# Fitting a helical minibinder to RecX

How can a small protein grip a surface where oily side chains lie next to polar and charged ones? The helical site considered here, on the regulatory protein RecX from Saprospiraceae, mixes phenylalanines and aliphatic residues with lysines and glutamines. A binder has to cover the first group without depriving the second of water or other hydrogen-bonding partners.

The target sequence, possibly a single domain of the protein: MAKIYSTRDIFLEKMKKYCSYQERSHADVNKKLYELQLDAELRDEITFELIQQNFLNEERFARAIVRGKFRMNDWGKIKIKQQLKQHHIVDSLIHMAMTEIDEEEYLQKIKLLIQKKYDSLSNELPFKRFQKTILSLVQKGYEQPLVFQIAKNMNLEKNK

The starting 64-residue minibinder: AFEEFARALRARGSPELIEAFERVERLRDRMKASPGASSEEQRRMQRELNRAYPRFFALLAAEQ

This is the structural model for those sequences.
């Protein structure tokens, strides 16, 4: 049997390796194929094949982003959702992927991050210390009402 | 910590910051005072609170 590889087959194998390295969104794959200067028809054909062979899965990508950003980068839900929207993940799938975050774990992480940040600001006057603490969590994508309510109810000066 | 923060805010905060803070606090107090409120009423109060927080936090971030 002759070993003749079409342009399609060459790029399909390249994209399988790209997807195997880490989970990819459809947006990631489309951008990569565009950078390879493939026409729209060939890009669609390769994308379809990657989906059919399970190299590319939007739900798997979305769930991996949620887990990774929450567990490794301490991102709040607002920032994680913004990242998924940048990848053009539809709202229904974003909702499903966000279930990777256990609600009790979310609250406990907020408490830990508040205490850690507050402790690191020991040289600040009380107003600035509290201000900078809650604003830092909001910047990480945690919800303003939730952060403020939790911080208000915490005893941040525990017998130190 | 919150009590010292609130005291300082009320004593030396800008008028706009004080107003935004007090609105958040009044809405939270109203929600606590209404444990028997219907689901619709609770959602309405939460929406009002969610709209009040962005202004409060923007002013808080700008306070020197």
């Amino acid at each position: 049997m002759a070993k003749i590889y079409s342009t399609r087959d060459i790029f399909l194998e390249k994209m399988k390796k790209y997807c195997s390295y880490q989970e990819r969104s459809h947006a990631d794959v489309n951008k990569k194929l565009y950078e390879l200067q493939l026409d729209a028809e060939l890009r669609d054909e390769i994308t379809f094949e990657l989906i059919q062979q399970n190299f590319l899965n939007e739900e798997r990508f979305a769930r991996a982003i949620v887990r990774g950003k929450f567990r490794m980068n301490d991102w709040g839900k607002i920032k994680i959702k913004q990242q998924l929207k940048q990848h053009h993940i539809v709202d229904s799938l974003i909702h499903m992927a966000m279930t990777e975050i256990d609600e009790e774990e979310y609250l406990q992480k907020i408490k830990l991050l508040i205490q850690k940040k507050y402790d690191s600001l020991s040289n600040e006057l009380p107003f600035k210390r509290f201000q900078k603490t809650i604003l830092s969590l909001v910047q990480k994508g945690y919800e303003q009402p939730l952060v403020f309510q939790i911080a208000k109810n915490m005893n941040l000066e525990k017998n130190k | 910590a919150f009590e010292e923060f609130a005291r300082a805010l009320r004593a030396r905060g800008s008028p706009e910051l004080i107003e935004a803070f007090e609105r958040v606090e009044r809405l939270r107090d109203r929600m606590k005072a209404s444990p028997g409120a219907s689901s619709e009423e609770q959602r309405r109060m939460q929406r009002e609170l969610n709209r009040a927080y962005p202004r409060f936090f923007a002013l808080l971030a700008a306070e020197q």

In the starting design, the binder's Phe2, Phe5, Phe21, Tyr53, Phe56 and Phe57 converged from three helices on target Phe148. Residues from helix 1 and the C-terminal end met target Phe127, and binder Glu25 formed a salt bridge with target Lys152.

All structures and outcomes here were computed, not measured, with each effect obtained by comparing predicted interfaces. Every design was made from the running best, initially the starting sequence, and judged against it.

## Design 1: F57I/L60Q

For this binder, F57I/L60Q was predicted to hinder binding severely. In helix 3, Phe57 had spanned target Ile134, Leu135, Val138, Gln144 and Phe148, while Leu60 lay against Phe127 and Gln131. The binder now adopted a different pose, with Ile57 touching Gln131, Lys132 and Leu135, and Gln60 touching Phe127 and Lys128. Losing a broad ring and a nonpolar neighbour probably undermined the original fit, although their effects could not be separated.

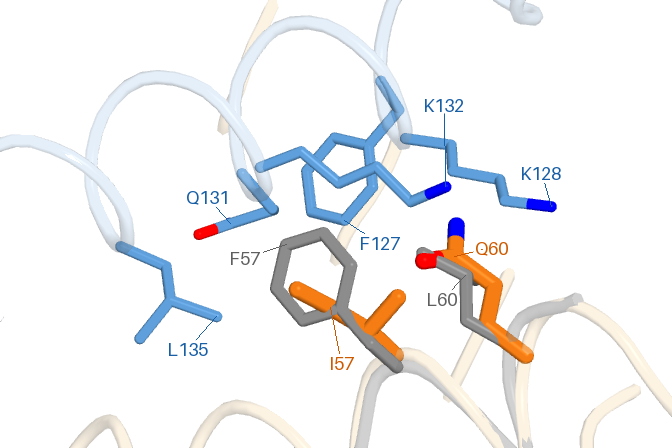
F57I/L60Q near target Phe127, Gln131 and Leu135, with the old binder laid onto the new pose, old side chains gray, new ones orange and target residues blue. Each close-up shows one of several predicted models, with close polar atoms joined by dashes; the discussion ignores those that don't recur across predictions.

## Design 2: F2M/L9Y

Predicted binding to the target, given F2M/L9Y, dropped sharply. In the binder's helix 1, Phe2 had rested against target Phe130, Phe148 and Lys152, and Leu9 against Phe127. The variant could not be placed reliably, so its contacts were unknown. Flexible methionine may have replaced the ring poorly, or tyrosine may have been too bulky.

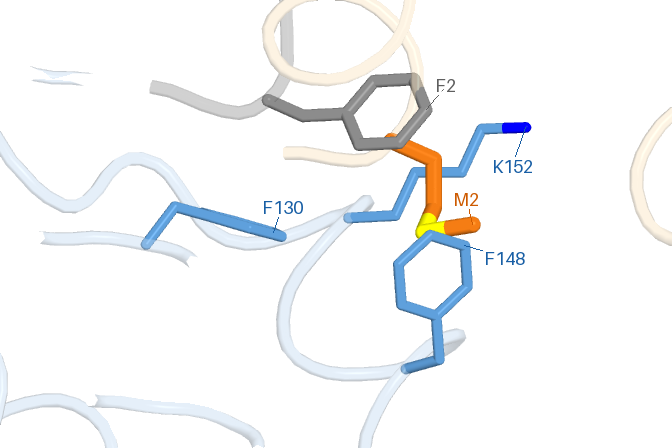
F2M beside target Phe130, Phe148 and Lys152, with the variant laid onto the earlier pose.

## Design 3: E25W

The E25W substitution greatly reduced predicted affinity for the target. It removed the helix 2 carboxylate that had paired with target Lys152, and no dependable binding arrangement emerged. This single mutation showed that the position was sensitive, but not whether the lost charge or the added bulk mattered more.

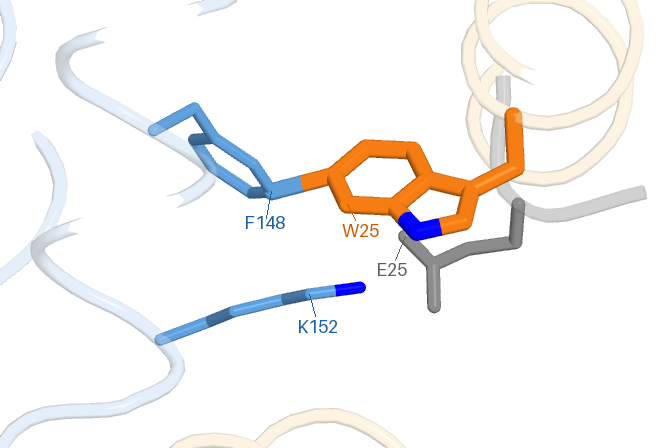
E25W near target Phe148 and Lys152.

## Design 4: F2V/E25W

For the F2V/E25W variant, the computed affinity declined steeply, and the binder's placement was again uncertain. Valine offered less surface than the Phe2 ring that had met target Phe130, Phe148 and Lys152. However, E25W had been very damaging alone, so this design revealed little about position 2.

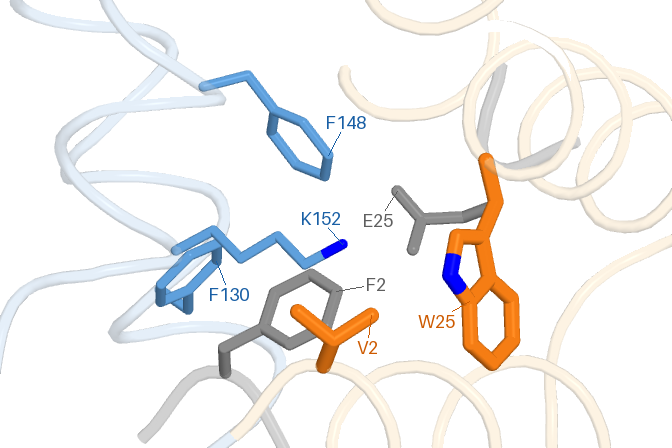
F2V/E25W near target Phe130, Phe148 and Lys152, with the variant laid onto the earlier pose.

## Design 5: L9V

The modelled outcome of L9V for engagement of the target was essentially no change. Although shorter than leucine, valine still reached target Phe127 from helix 1, suggesting that a modest nonpolar group sufficed. Binder Gln64 also gained a backbone hydrogen bond to target Lys128. The starting design remained the running best.

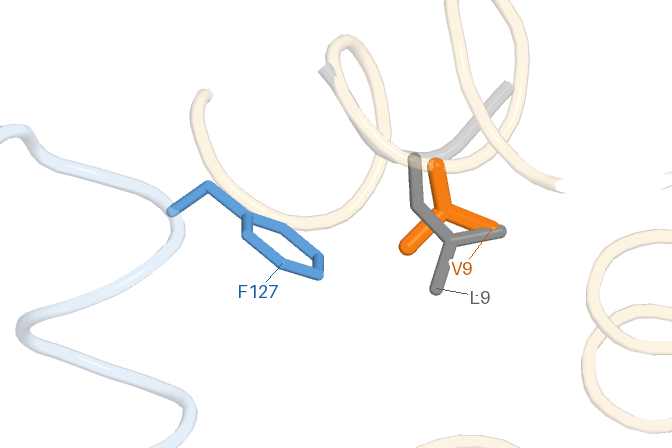
L9V beside target Phe127.

## Design 6: F5I/R28M

In the prediction, F5I/R28M strongly hindered binding. Binder Phe5, in helix 1, had bridged target Phe127, Phe130 and Phe148. Arg28, in helix 2, had touched target Gln149 near the like-charged Lys152. No trustworthy pose was found for the variant. Removing a ring from an aromatic cluster was a plausible cause, but methionine could have contributed.

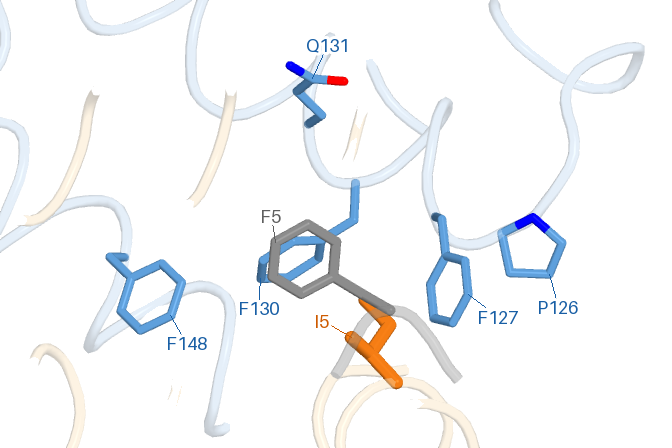
F5I among target Phe127, Phe130 and Phe148.

## Design 7: A8E/S34N

With A8E/S34N, predicted binding rose. Glu8 in helix 1 contacted target Phe127, as alanine had, and its longer side chain may have covered more of the ring. Loop position 34 made no persistent target contact before or after. The backbone hydrogen bond from binder Gln64 to target Lys128 reappeared, but it had brought no clear gain with L9V. The contacts thus left the improvement largely unexplained, and neither mutation could be credited alone. Both were carried forward in the new running best.

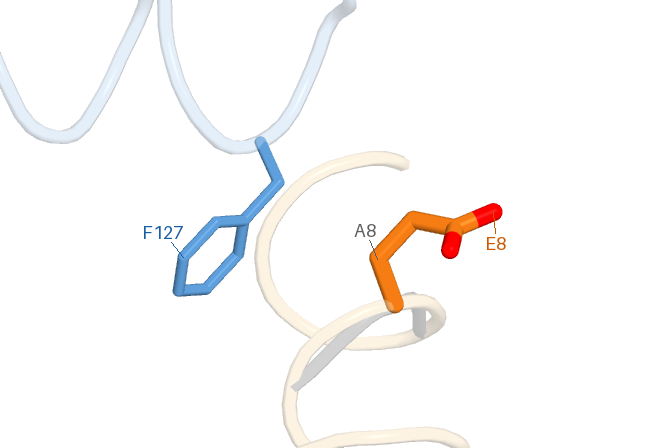
A8E beside target Phe127.

## Design 8: R28Q

The R28Q substitution enhanced modelled affinity. Glutamine preserved the contact between helix 2 and target Gln149, while nearby binder Val24 gained one with Phe148. A shorter, neutral side chain may have let the helix settle closer. Charge relief was also possible, since Arg28 had been near target Lys152 in the starting model, though that proximity was not evident in Design 7. R28Q joined A8E/S34N in the running best.

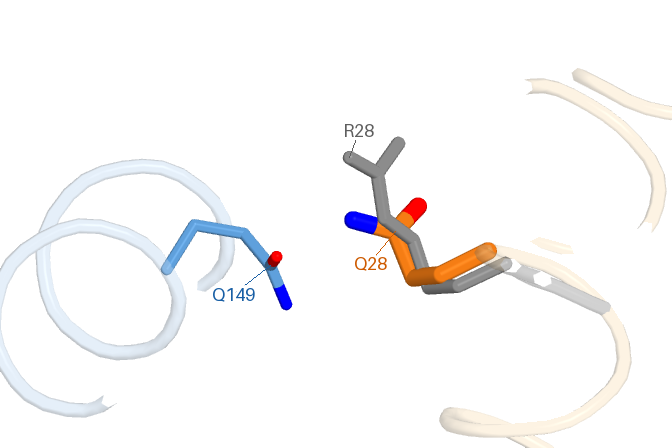
R28Q beside target Gln149.

## Design 9: P54A/Q64L

For the P54A/Q64L variant, the predicted affinity declined. Pro54, in helix 3, had only grazed target Gln144, and alanine made no lasting contact. The terminal Leu64 kept its backbone hydrogen bond to target Lys128 and reached Phe127. Elsewhere, binder Gln28 gained a hydrogen bond to target Lys152, and Phe57 met Pro145. However, binder Leu9 left Phe127, and Phe21 and Val24 left Phe148, losses that apparently outweighed the gains.

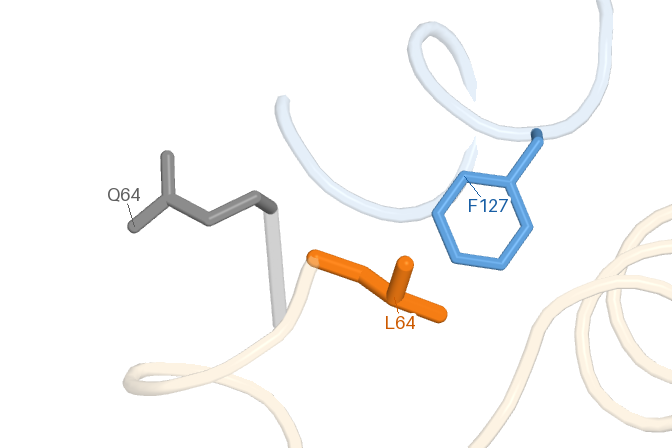
Q64L beside target Phe127, with the old binder laid onto the new pose.

## Design 10: R30E/P54A

The computed outcome of R30E/P54A was a loss in target engagement. Neither the new Glu30 in helix 2 nor Ala54 held a steady target contact. Yet binder Val24 separated from target Phe148, and Leu60 from Phe127, suggesting an indirect effect on how the helices sat.

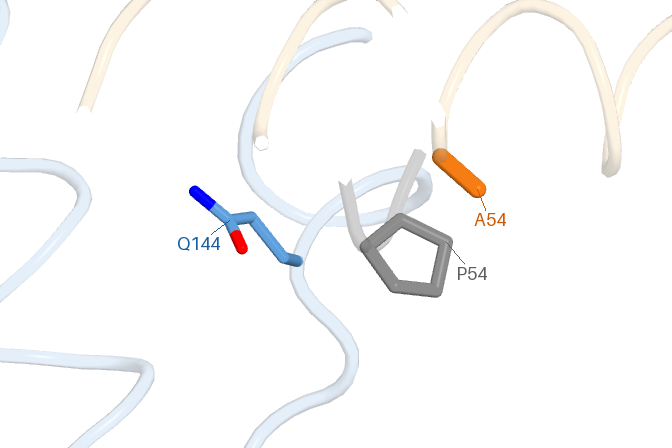
P54A near target Gln144.

## Design 11: R30E

R30E alone was predicted to be about binding-neutral and was not kept. Binder position 30 had no regular target partner with either charge. That tolerance pointed to P54A as the likelier source of the loss in Design 10.

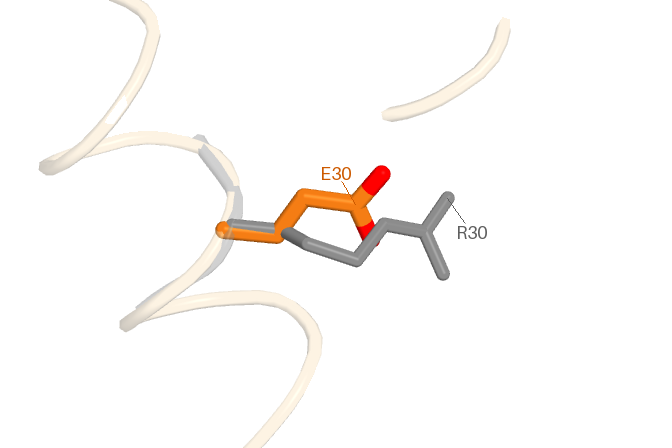
R30E, with no target residue close enough to be drawn.

## Design 12: Q46R/Q64L

Modelled binding dropped with Q46R/Q64L. In helix 3, Arg46 just brushed target Gln149, where glutamine had made no steady contact. Leu64 again touched target Phe127, and the rearrangement of Design 9 recurred, including the departure of binder Leu9, Phe21 and Val24 from the target's rings. The shared Q64L may have drawn the binder into this less favourable seating, although it was never tested alone.

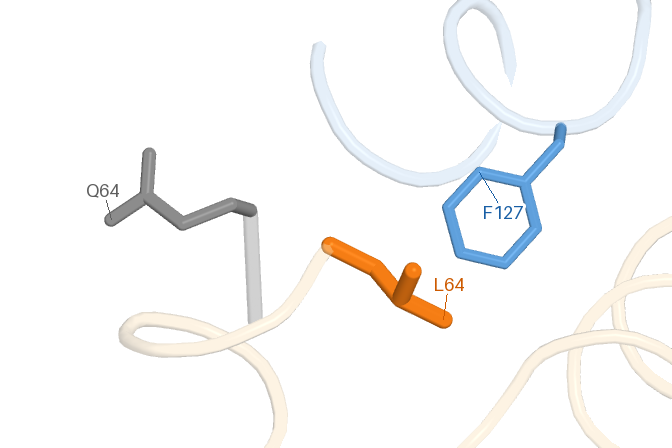
Q64L next to target Phe127, with the old binder laid onto the new pose.

## Design 13: E63L

The E63L substitution was roughly neutral with respect to predicted affinity and was not retained. In the binder's tail, leucine preserved the contact with target Phe127 and the backbone hydrogen bond to Lys128. The backbone bond to Gln131 disappeared, as did binder Leu60's contact with Phe127. Extra hydrophobicity here offered no net advantage.

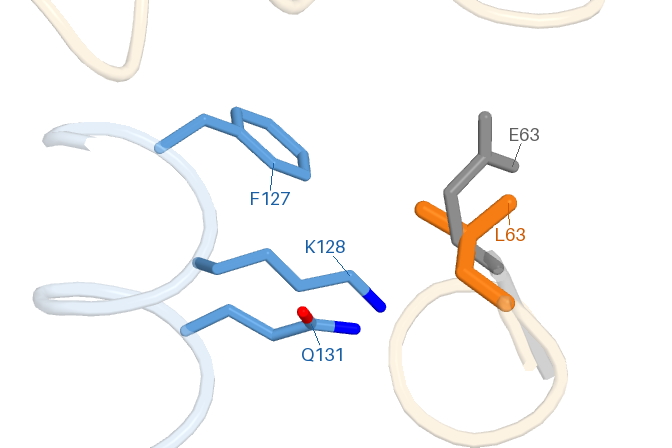
E63L near target Phe127, Lys128 and Gln131.

## Design 14: P54A

For the single P54A variant, the computed affinity declined. Ala54 made a backbone hydrogen bond to target Gln144, but binder Val24 lost Phe148, Leu60 lost Phe127, and Glu63 lost its backbone bond to Gln131. Proline restricts the backbone and can bend a helix, so Pro54 may have held helix 3 in a shape that suited the site. A residue could evidently matter while hardly touching the target.

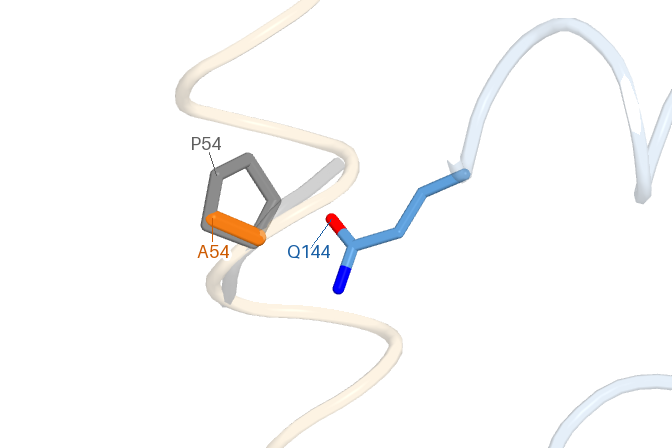
P54A beside target Gln144.

## Design 15: G13Q/E63S

The predicted result of G13Q/E63S was weaker engagement of the target. Gln13, in the loop after helix 1, reached target Phe127, which glycine had not. Ser63 also touched that ring and hydrogen-bonded to Gln131, but lacked the backbone bond to Lys128. Despite some new contacts elsewhere, binder Phe21 and Val24 lost target Phe148, and Gln28 lost Gln149. As in Designs 9 and 12, an added contact at Phe127 came with poorer helix 2 packing.

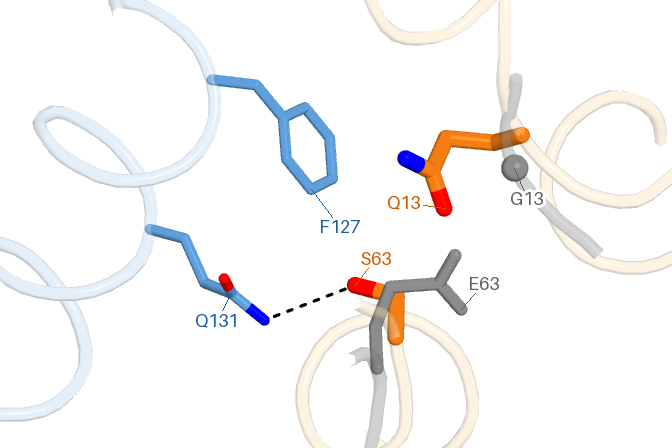
G13Q/E63S near target Phe127 and Gln131.

## Design 16: E63S

By itself, E63S was approximately binding-neutral in the model and was not adopted. Serine gave up the contact with target Phe127 but kept the backbone bond to Lys128 and hydrogen-bonded to Gln131. This implicated G13Q, alone or in combination, in the preceding loss, perhaps because the loop needed glycine's conformational freedom.

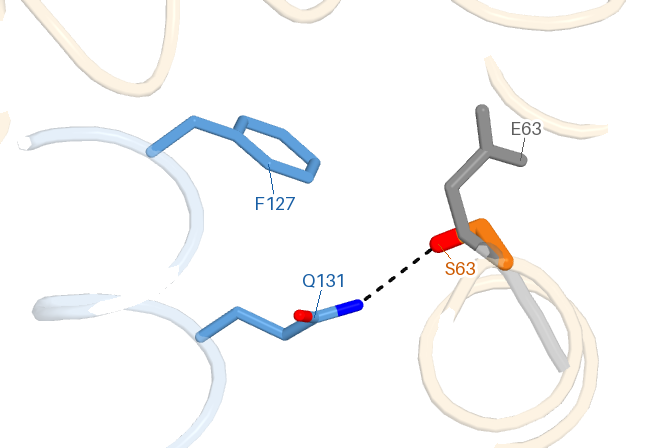
E63S near target Phe127 and Gln131.

## Design 17: A1E/Q28M

Given A1E/Q28M, predicted binding dropped markedly. The N-terminal Glu1 retained alanine's contacts with target Tyr118 and Leu156 and hydrogen-bonded to the backbone of Leu156 and Glu157, but brought its negative charge close to that of Glu157. Met28 touched target Phe148 as well as Gln149. Meanwhile, the binder lost Glu25's salt bridge to Lys152, Tyr53's hydrogen bond to Gln149 and Leu60's contact with Ile134. Charge repulsion, disruption of the polar contacts by methionine, or both could have been responsible.

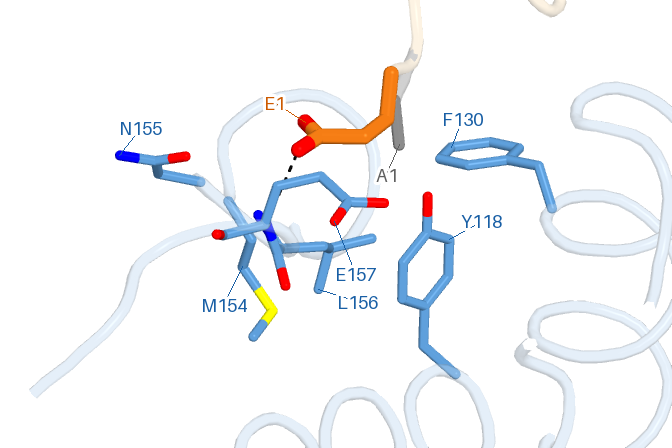
A1E near target Tyr118, Leu156 and Glu157.

## Design 18: S39R

The S39R substitution left predicted affinity about level and was not kept. Neither serine nor arginine at this helix 3 position made a sustained target contact, consistent with the lack of effect.

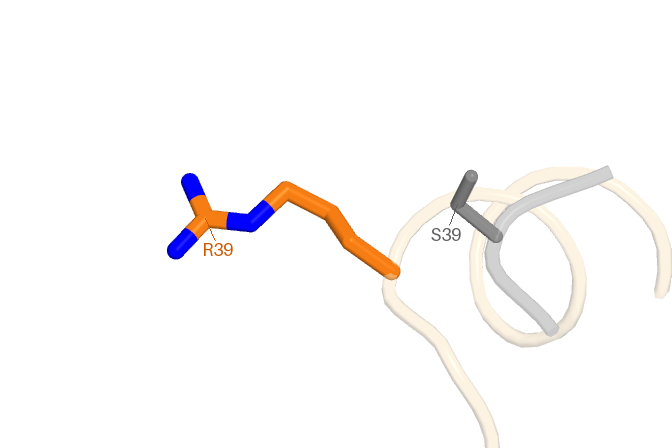
S39R, with no target residue near enough to be drawn.

## The overall best design

Design 8, carrying A8E/R28Q/S34N, was the best overall. It had a confidently modelled interface and was predicted to bind far better than the starting design.

Its sequence: AFEEFARELRARGSPELIEAFERVERLQDRMKANPGASSEEQRRMQRELNRAYPRFFALLAAEQ

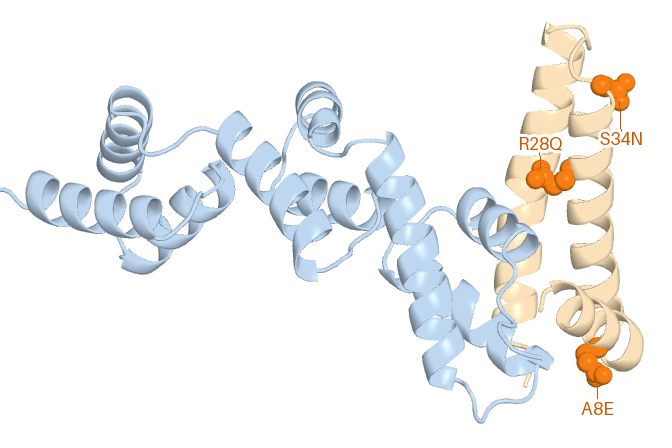
The whole final complex, with the target pale blue, the binder pale orange and the side chains of A8E/R28Q/S34N as orange spheres.

## What the target wants from a binder

The predictions favoured a broad nonpolar surface over target Phe127, Phe130 and Phe148, extending to Ile134, Leu135 and Val138. The binder supplied it through aromatic rings at positions 2, 5, 21, 53, 56 and 57, supported by Leu9, Val24 and Leu60. Every design that replaced Phe2, Phe5 or Phe57 fared much worse, though each also carried a second mutation.

At the polar border, the models favoured Glu25 opposite target Lys152, and neutral, polar Gln28 over arginine beside Gln149. They also favoured Pro54 and probably Gly13, apparently for backbone shape. Glu8 and Asn34 were supported only as a pair. Position 9 accepted valine, and positions 30, 39 and 63 tolerated quite different side chains.

The predictions argued against tryptophan at position 25 and, less certainly, against methionine at 28 or an acidic residue beside target Glu157. New contacts with target Phe127 from the binder's loop or tail were best avoided when they came at the expense of helix 2 packing against Phe148.